How do you grip a surface that is part helix and part exposed β-strand? This site on an EthD domain-containing protein offers backbone groups that can pair with another strand, phenylalanines that can be covered by nonpolar side chains, and glycines that leave a helix face almost bare. Scattered among them are polar side chains, which need new hydrogen-bond partners if a binder displaces their water.

The target sequence is: MPTKITVLFDNPVDPQAFEEAYAGHLDLARALPGLQRLEAAKVWPKEDGSPTPAYRIVDLYFTDYDSASAAVTTPEAGAWFGDVQRLGTAGFKAIFFDVEESS

The binder is a nanobody, and it starts as: QVQLVESGGGVVQPGRSLRLSCAASGFTSSINMEGWYRQAPGKQRELVASIFSNGDVANYADSVKGRFTISRDNSKNTMYLQMNSLKPEDTAVYYCAKLHREGAVITNYWGQGTQVTVSS

The predicted pose of the binder on its target:
Amino acid sequence: MPTKITVLFDNPVDPQAFEEAYAGHLDLARALPGLQRLEAAKVWPKEDGSPTPAYRIVDLYFTDYDSASAAVTTPEAGAWFGDVQRLGTAGFKAIFFDVEESS
Amino acid sequence: QVQLVESGGGVVQPGRSLRLSCAASGFTSSINMEGWYRQAPGKQRELVASIFSNGDVANYADSVKGRFTISRDNSKNTMYLQMNSLKPEDTAVYYCAKLHREGAVITNYWGQGTQVTVSS
């Protein structure tokens, strides 16, 4: 089954500082072995400025569960996850998914 | 059930050395990357060094290359940071961190931190 890993970043204390630090993050993600596709997105802000359910997401697509599982054990994943931890000091989650449908 | 315990912080003069330890318990090996981070007053937390469980070094911050060495002792499930040639700029709370995978979810765990102060 096609598989993706999603990283959800929680709202940072300082969004401007986060955006400056975020430069170069996707280059680390692109280096993951077996990566088929990458999507990065920023959550739309609320009109009142209150916290959203997440701040940014990164979706990483792989052929199957085994290829995604193998990728996260590589040196490239170490660099990428280290950067996720550096950026996500306000919190983050990384979740594996079966991709049941794509158009 | 997972636990990270840092030790080895203190107050030292510039040019001296410290060795930090991080003992881990309760972690599975499904994600085997861990690291040291630091946070100085009024600054964001930053990566210092990271290592895989097999002992291969993944990264060093440019500011510490050549002075700091990350290592692991797998028999003790303990990660180390050897900090040589310490500078006042290295003053911070140092945290160990480890990614833990429980099925389909990877979560980040932090230790409580250990203070390192390089002064006078």

Every structure and outcome here comes from a model's prediction, not from an experiment. Residues are numbered sequentially along each chain, without an antibody numbering scheme.

In the starting model, the binder's CDR3 loop pairs its backbone with the target strand at Ala94 and Phe96. The binder's Met33 and Phe52 lie against the helix at target Gly78, while its Tyr37, Leu99, Asn108 and Trp110 gather around target Gln85. This design is the current lead at the outset, and each mutant is built on, and compared with, whichever design holds that place.

Upon Ile31→Tyr/Arg101→Asn, the complex is predicted to form less readily. In the current lead, CDR1's Ile31 only grazes target Val72, whereas CDR3's Arg101 hydrogen-bonds to target Tyr65 and Ser69 and rests on Phe96. The mutant has no reliable modelled pose. Asparagine may be too short to do arginine's job, but the effects of the two substitutions cannot be separated.

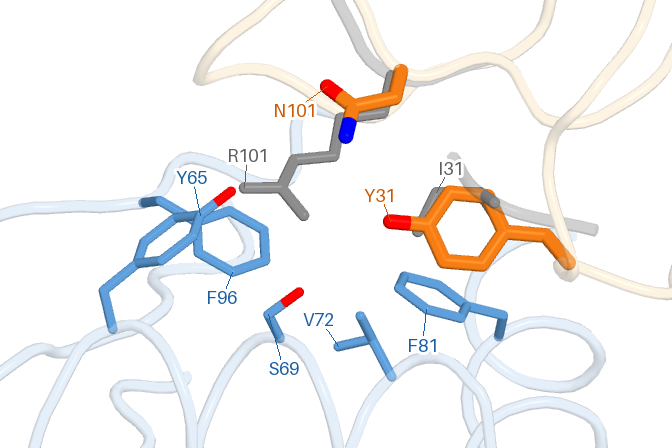
Ile31→Tyr/Arg101→Asn near target Tyr65, Ser69, Val72, Phe81 and Phe96, with old side chains in gray, new ones in orange and target residues in blue. Dashes in these pictures mark polar contacts in a single prediction; some don't hold up in repeat predictions, and the text doesn't count them.

After Ala104→Gly, the binder is expected to match the current lead in affinity. This CDR3 position hydrogen-bonds to target Phe96, backbone to backbone, with either residue. Such a bond needs no side chain, which probably explains why the methyl group is dispensable. With nothing gained, alanine stays.

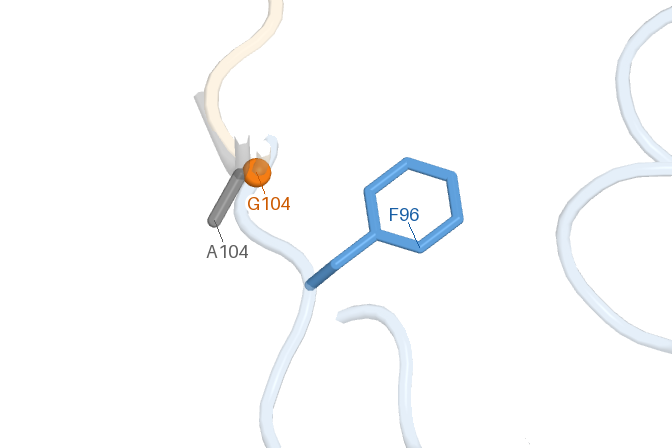
Ala104→Gly beside target Phe96.

For this binder, Phe52→Val/Arg101→Ile hinders predicted binding. The pair removes the CDR2 ring that covers target Thr74 and Gly78, along with the arginine that reaches Tyr65 and Ser69. Both replacements are shorter and branched, and either could be responsible, since the model cannot place the mutant with confidence.

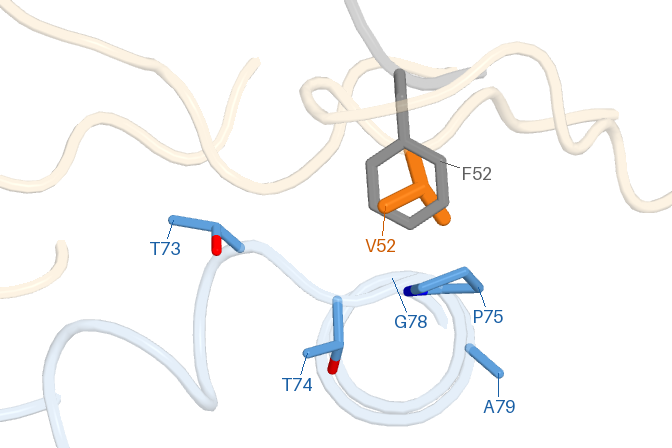
Phe52→Val laid onto the earlier design's pose, with target Thr73, Thr74, Pro75, Gly78 and Ala79.

With Ile31→Phe/Asn108→Glu, the modelled complex forms less readily. CDR3's Asn108 normally hydrogen-bonds to target Gln85 and touches Phe92. Glutamate brings a negative charge to that spot, while phenylalanine adds bulk near target Val72. No dependable pose emerges to show which change matters.

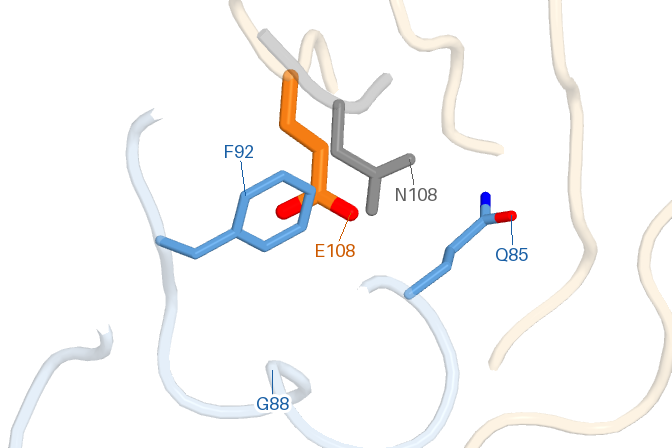
Asn108→Glu with target Gln85, Gly88 and Phe92.

After Arg101→Ala, the binder loses predicted affinity relative to the current lead. Here the arginine is changed alone, and that is enough to leave the pose uncertain. A methyl group can neither donate hydrogen bonds to target Tyr65 and Ser69 nor stretch across Phe96, so those interactions probably help anchor the loop.

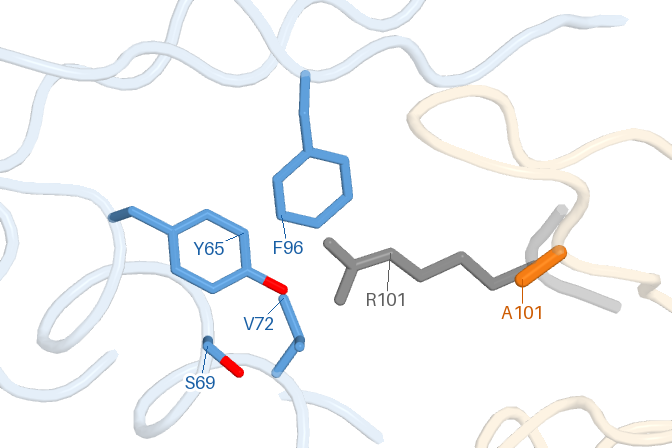
Arg101→Ala with target Tyr65, Ser69, Val72 and Phe96.

Arg101→Trp is computed to hinder binding. Tryptophan offers plenty of surface for target Phe96 and even a hydrogen-bond donor, yet the mutant finds no settled position. Size alone seems insufficient: a rigid ring is a poor copy of the flexible chain and polar tip that reach target Tyr65 and Ser69.

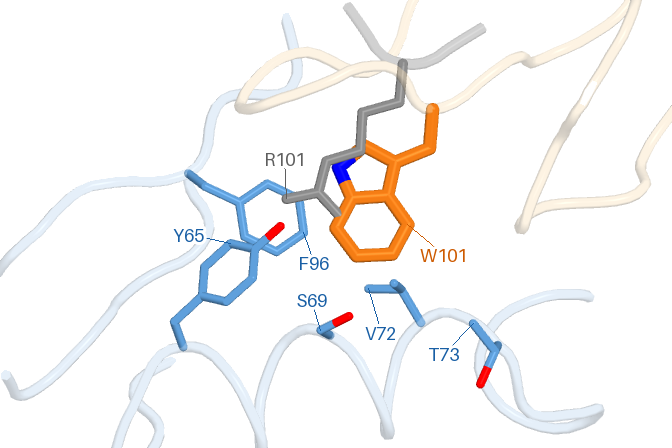
Arg101→Trp with target Tyr65, Ser69, Val72, Thr73 and Phe96.

Upon Leu99→Gln/Arg101→Ile, the complex is expected to form less readily. CDR3's Leu99 sits against target Phe81, Gln85 and Phe92, largely aromatic surroundings that may suit an amide poorly. The new contacts cannot be read reliably, however, and losing Arg101 could account for the result by itself.

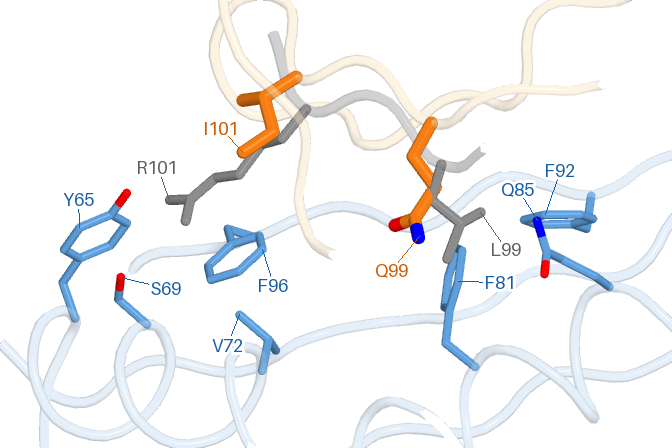
Leu99→Gln/Arg101→Ile with target Tyr65, Ser69, Phe81, Gln85, Phe92 and Phe96.

After Asn32→Ser/Ile106→Met, predicted affinity falls below that of the current lead. CDR1's Asn32 has no lasting contact with the target, but CDR3's Ile106 nestles among target Phe81, Ala94 and Phe96 and pairs with the Ala94 backbone. Isoleucine's β-branched shape favors a strand, so flexible methionine is the likelier culprit, though there is no trustworthy pose to confirm it.

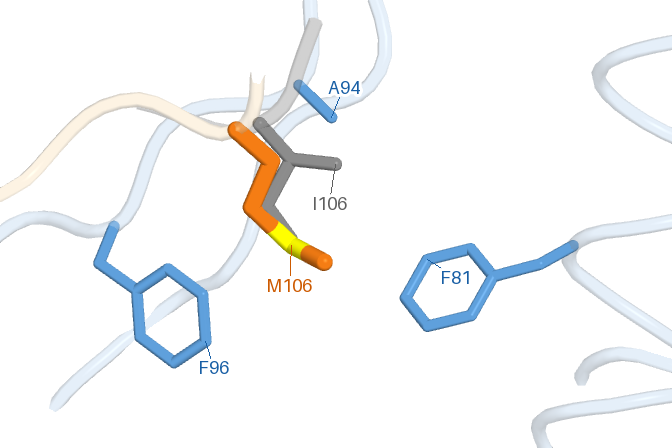
Ile106→Met with target Phe81, Ala94 and Phe96.

For this binder, Ile31→Ser/Val105→Ile hinders modelled binding. Serine shrinks a side chain that only brushes target Val72, and isoleucine adds a carbon where CDR3's Val105 leans on target Ile95. Both look mild, yet the binder's placement becomes uncertain. The contacts do not explain why.

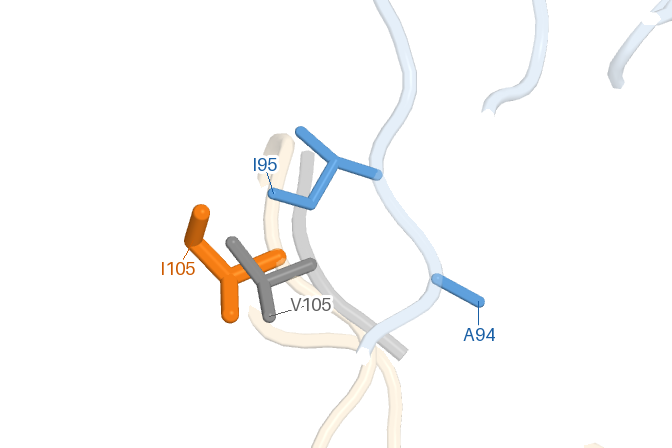
Val105→Ile with target Ala94 and Ile95.

Upon Met33→Ser, the complex is predicted to form far more readily. Methionine at this CDR1 position lies against target Gly78, whereas serine hydrogen-bonds to Gln85. The framework gains contacts too: binder Tyr37 bonds to the backbone of target Gln85 and touches Thr89, and the backbone of binder Arg45 bonds to that same threonine. Plausibly, removing a long side chain lets the nanobody settle closer to the helix while the hydroxyl finds a polar partner. This mutant becomes the current lead.

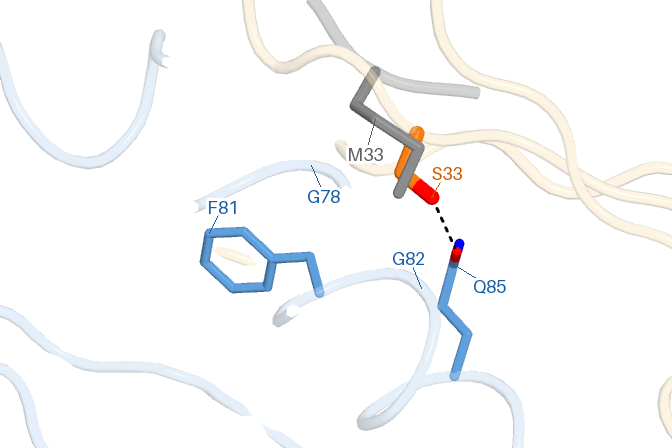
Met33→Ser with target Gly78, Phe81, Gly82 and Gln85.

After Leu99→Phe, the binder shows a large loss in predicted affinity relative to the new lead. Another ring might seem a natural companion for target Phe81 and Phe92, but the model no longer arrives at a clear pose. The space that leucine occupies between those rings and Gln85 is probably too tight for a larger, stiffer side chain.

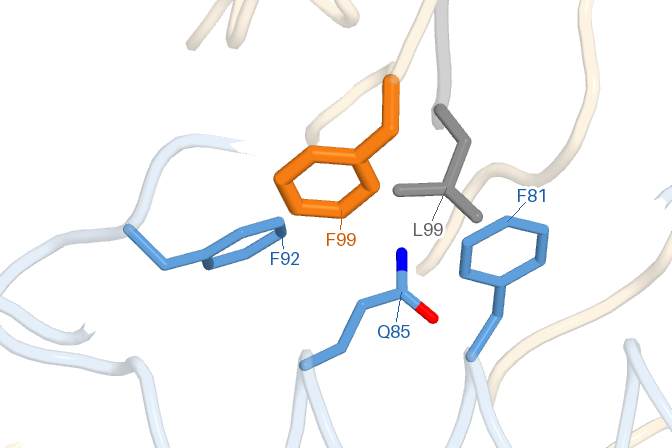
Leu99→Phe with target Phe81, Gln85 and Phe92.

Glu34→Phe/Ala104→Gly is predicted to help binding. Position 34 in CDR1 only skims target Gln85 before and after, and position 104 keeps its backbone bond to target Phe96, so the contacts offer no explanation. Glycine alone was neutral in the starting design, which hints at a role for replacing the charged glutamate, but that substitution is never tested alone. Both are carried into the current lead.

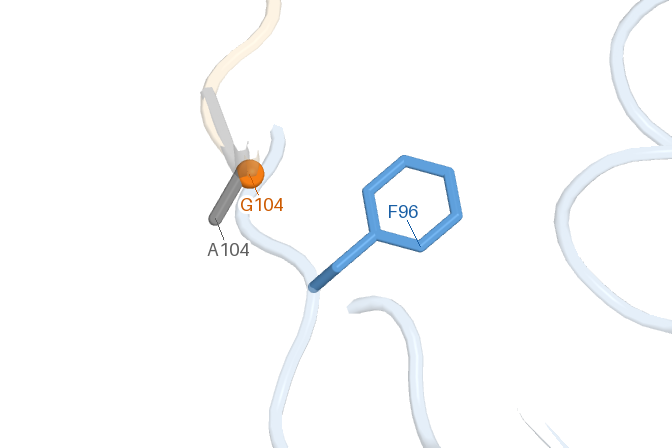
Ala104→Gly next to target Phe96.

With Leu99→Ala/Asn108→Glu, the modelled complex forms about as readily as before. Alanine keeps contact with target Phe81 but loses Gln85 and Phe92. Glutamate stays on Phe92 without bonding to Gln85, and binder Tyr37 loses its bond to the Gln85 backbone. Gains elsewhere may compensate: binder Ser33 meets target Phe81, binder Phe52 meets Ala77, and binder Asn59 bonds to the Gly78 backbone. The current lead is unchanged.

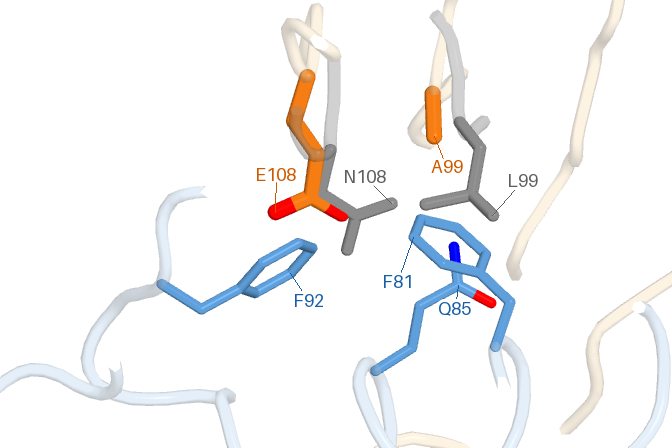
Leu99→Ala/Asn108→Glu with target Phe81, Gln85 and Phe92.

After Ser30→Arg/Ser33→Tyr, computed affinity drops far below that of the current lead. CDR1's position 30 hardly reaches target Thr73 with either residue. Tyrosine gives up serine's hydrogen bond to target Gln85 and lies over Gly78 and Gly82, while binder Arg101 adds contact with target Tyr65. The tyrosine is not tested alone, but it resembles the earlier methionine, suggesting that bulk here props the binder away from the helix.

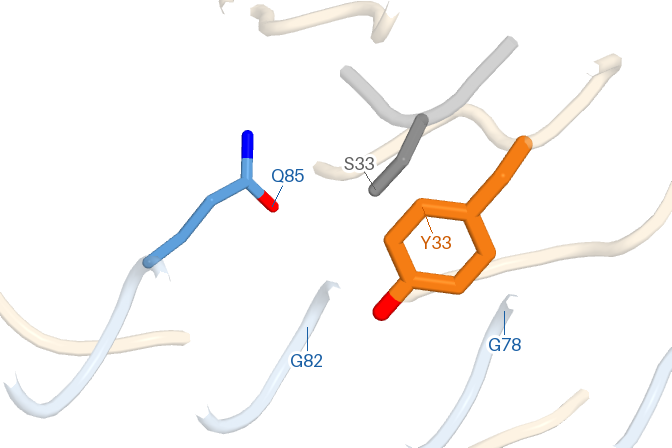
Ser33→Tyr with target Gly78, Gly82 and Gln85.

For this binder, Ile31→Phe/Leu99→Ala is roughly neutral for predicted binding. Position 31 moves from target Val72 to Phe81, and alanine again retains only Phe81. Binder Ser33 picks up that ring too, and binder Phe52 gains target Val72 and Ala77, while Arg101 loses its bond to target Ser69. The packing appears to be redistributed without net benefit, and neither substitution is kept.

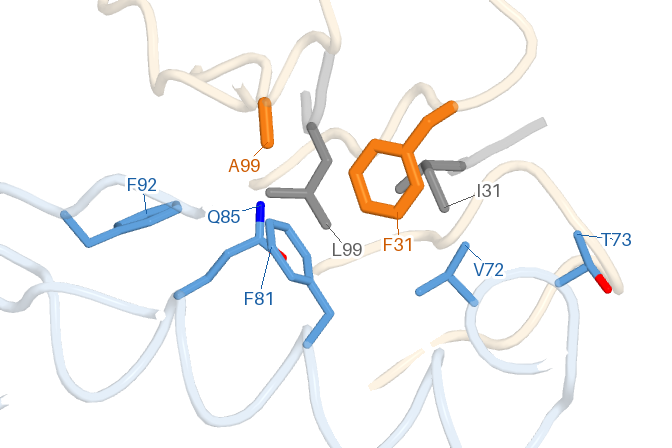
Ile31→Phe/Leu99→Ala with target Val72, Thr73, Phe81, Gln85 and Phe92.

Upon Phe52→Ser/Asn108→Leu, the complex is expected to form far less readily. Where phenylalanine covered target Gly78, serine makes no persistent contact. Leucine rests against target Gln85 and Phe92, but its side chain cannot hydrogen-bond, and the binder shifts on the target. Because the Leu99→Ala/Asn108→Glu mutant tolerated losing that bond, the missing ring is the stronger suspect. Glycine exposes the helix backbone, and a flat aromatic face is well suited to covering it.

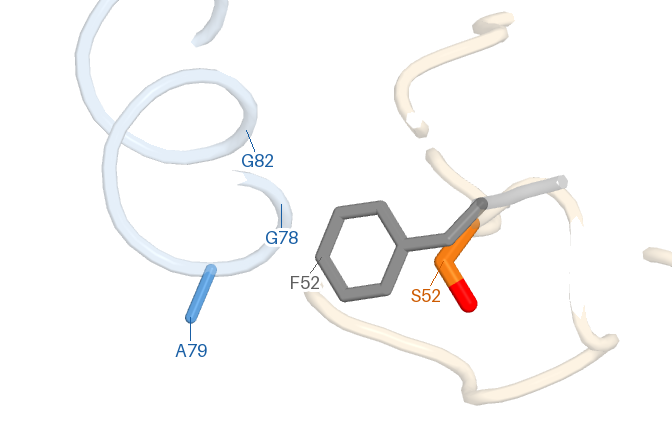
Phe52→Ser with target Gly78, Ala79 and Gly82.

After Ser50→Ile, the binder loses predicted affinity against the current lead. Serine at this CDR2 position sits just within reach of target Gly82 and Gln85, and isoleucine presses on both. More contact need not be useful: the branched, nonpolar group may crowd the helix or intrude on the polar surroundings of Gln85.

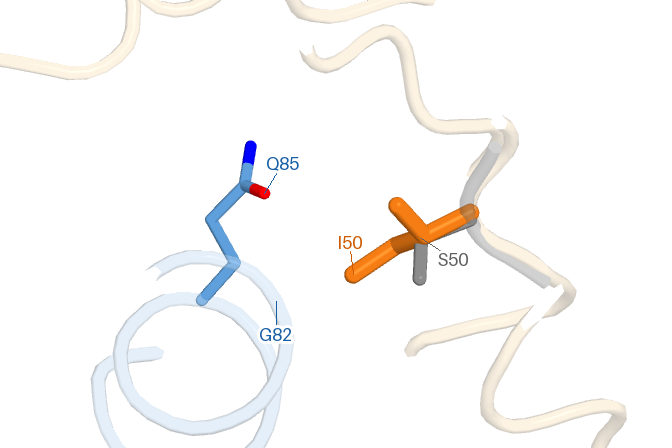
Ser50→Ile with target Gly82 and Gln85.

For this binder, Asn54→Ala/Asn108→Gln helps predicted binding. Position 54 in CDR2 has no consistent target contact in either form. Glutamine preserves asparagine's hydrogen bond to target Gln85 and its contact with Phe92, while binder Phe52 gains packing against target Ala77 and binder Ile106 against Ala94. A longer tether for the same amide may let the interface seat more comfortably, although the alanine could also contribute. Both substitutions are kept.

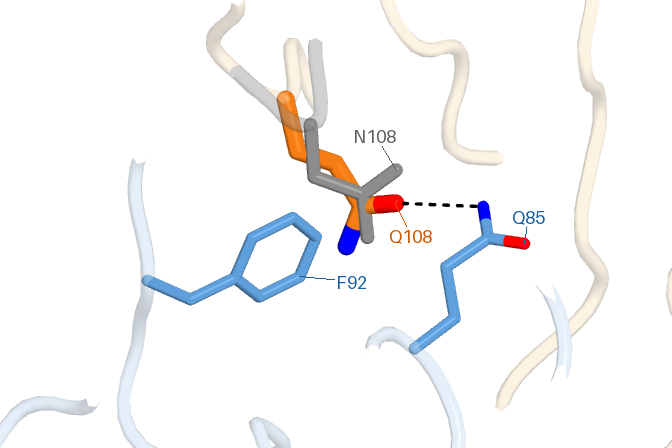
Asn108→Gln with target Gln85 and Phe92.

That mutant is the best design overall. It carries Met33→Ser/Glu34→Phe/Asn54→Ala/Ala104→Gly/Asn108→Gln, has a confidently modelled interface, and is predicted to bind far better than the start.

Its sequence is: QVQLVESGGGVVQPGRSLRLSCAASGFTSSINSFGWYRQAPGKQRELVASIFSAGDVANYADSVKGRFTISRDNSKNTMYLQMNSLKPEDTAVYYCAKLHREGGVITQYWGQGTQVTVSS

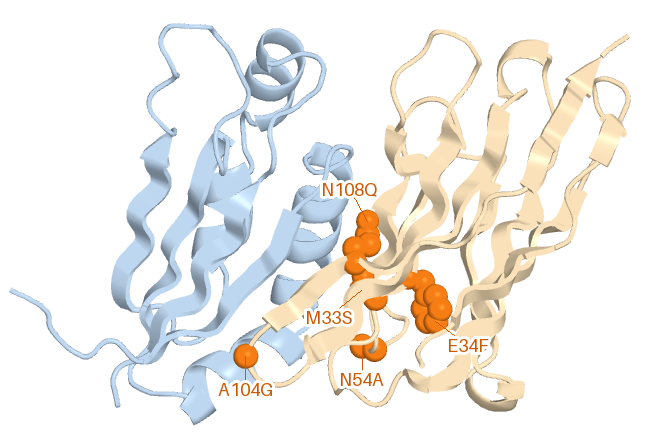
The whole final complex, with the target in pale blue, the binder in pale orange and side chains that differ from the start as orange spheres.

So what does this target want? Along its strand, the predictions favor backbone pairing from binder positions 104 and 106, with glycine or alanine at the first and isoleucine at the second, tucked against target Phe81 and Phe96. They favor arginine at 101, long enough to lie on target Phe96 and hydrogen-bond to Tyr65 and Ser69. Every mutant that replaces it fares worse, although all are made in the starting design. Leucine suits position 99, where alanine is tolerated alongside other changes and phenylalanine is strongly disfavored.

Along the helix, the predictions favor an aromatic ring at binder position 52 over target Gly78, and polar partners around target Gln85: a small serine at 33, the framework's Tyr37, and a neutral amide at 108. Binder Phe34 and Ala54 belong to favored pairs, but their own contributions are unresolved. Avoid stripping away the binder's Arg101 or Phe52, and avoid bulk at positions 33 and 50, where the models prefer small side chains facing the target's glycine-lined helix.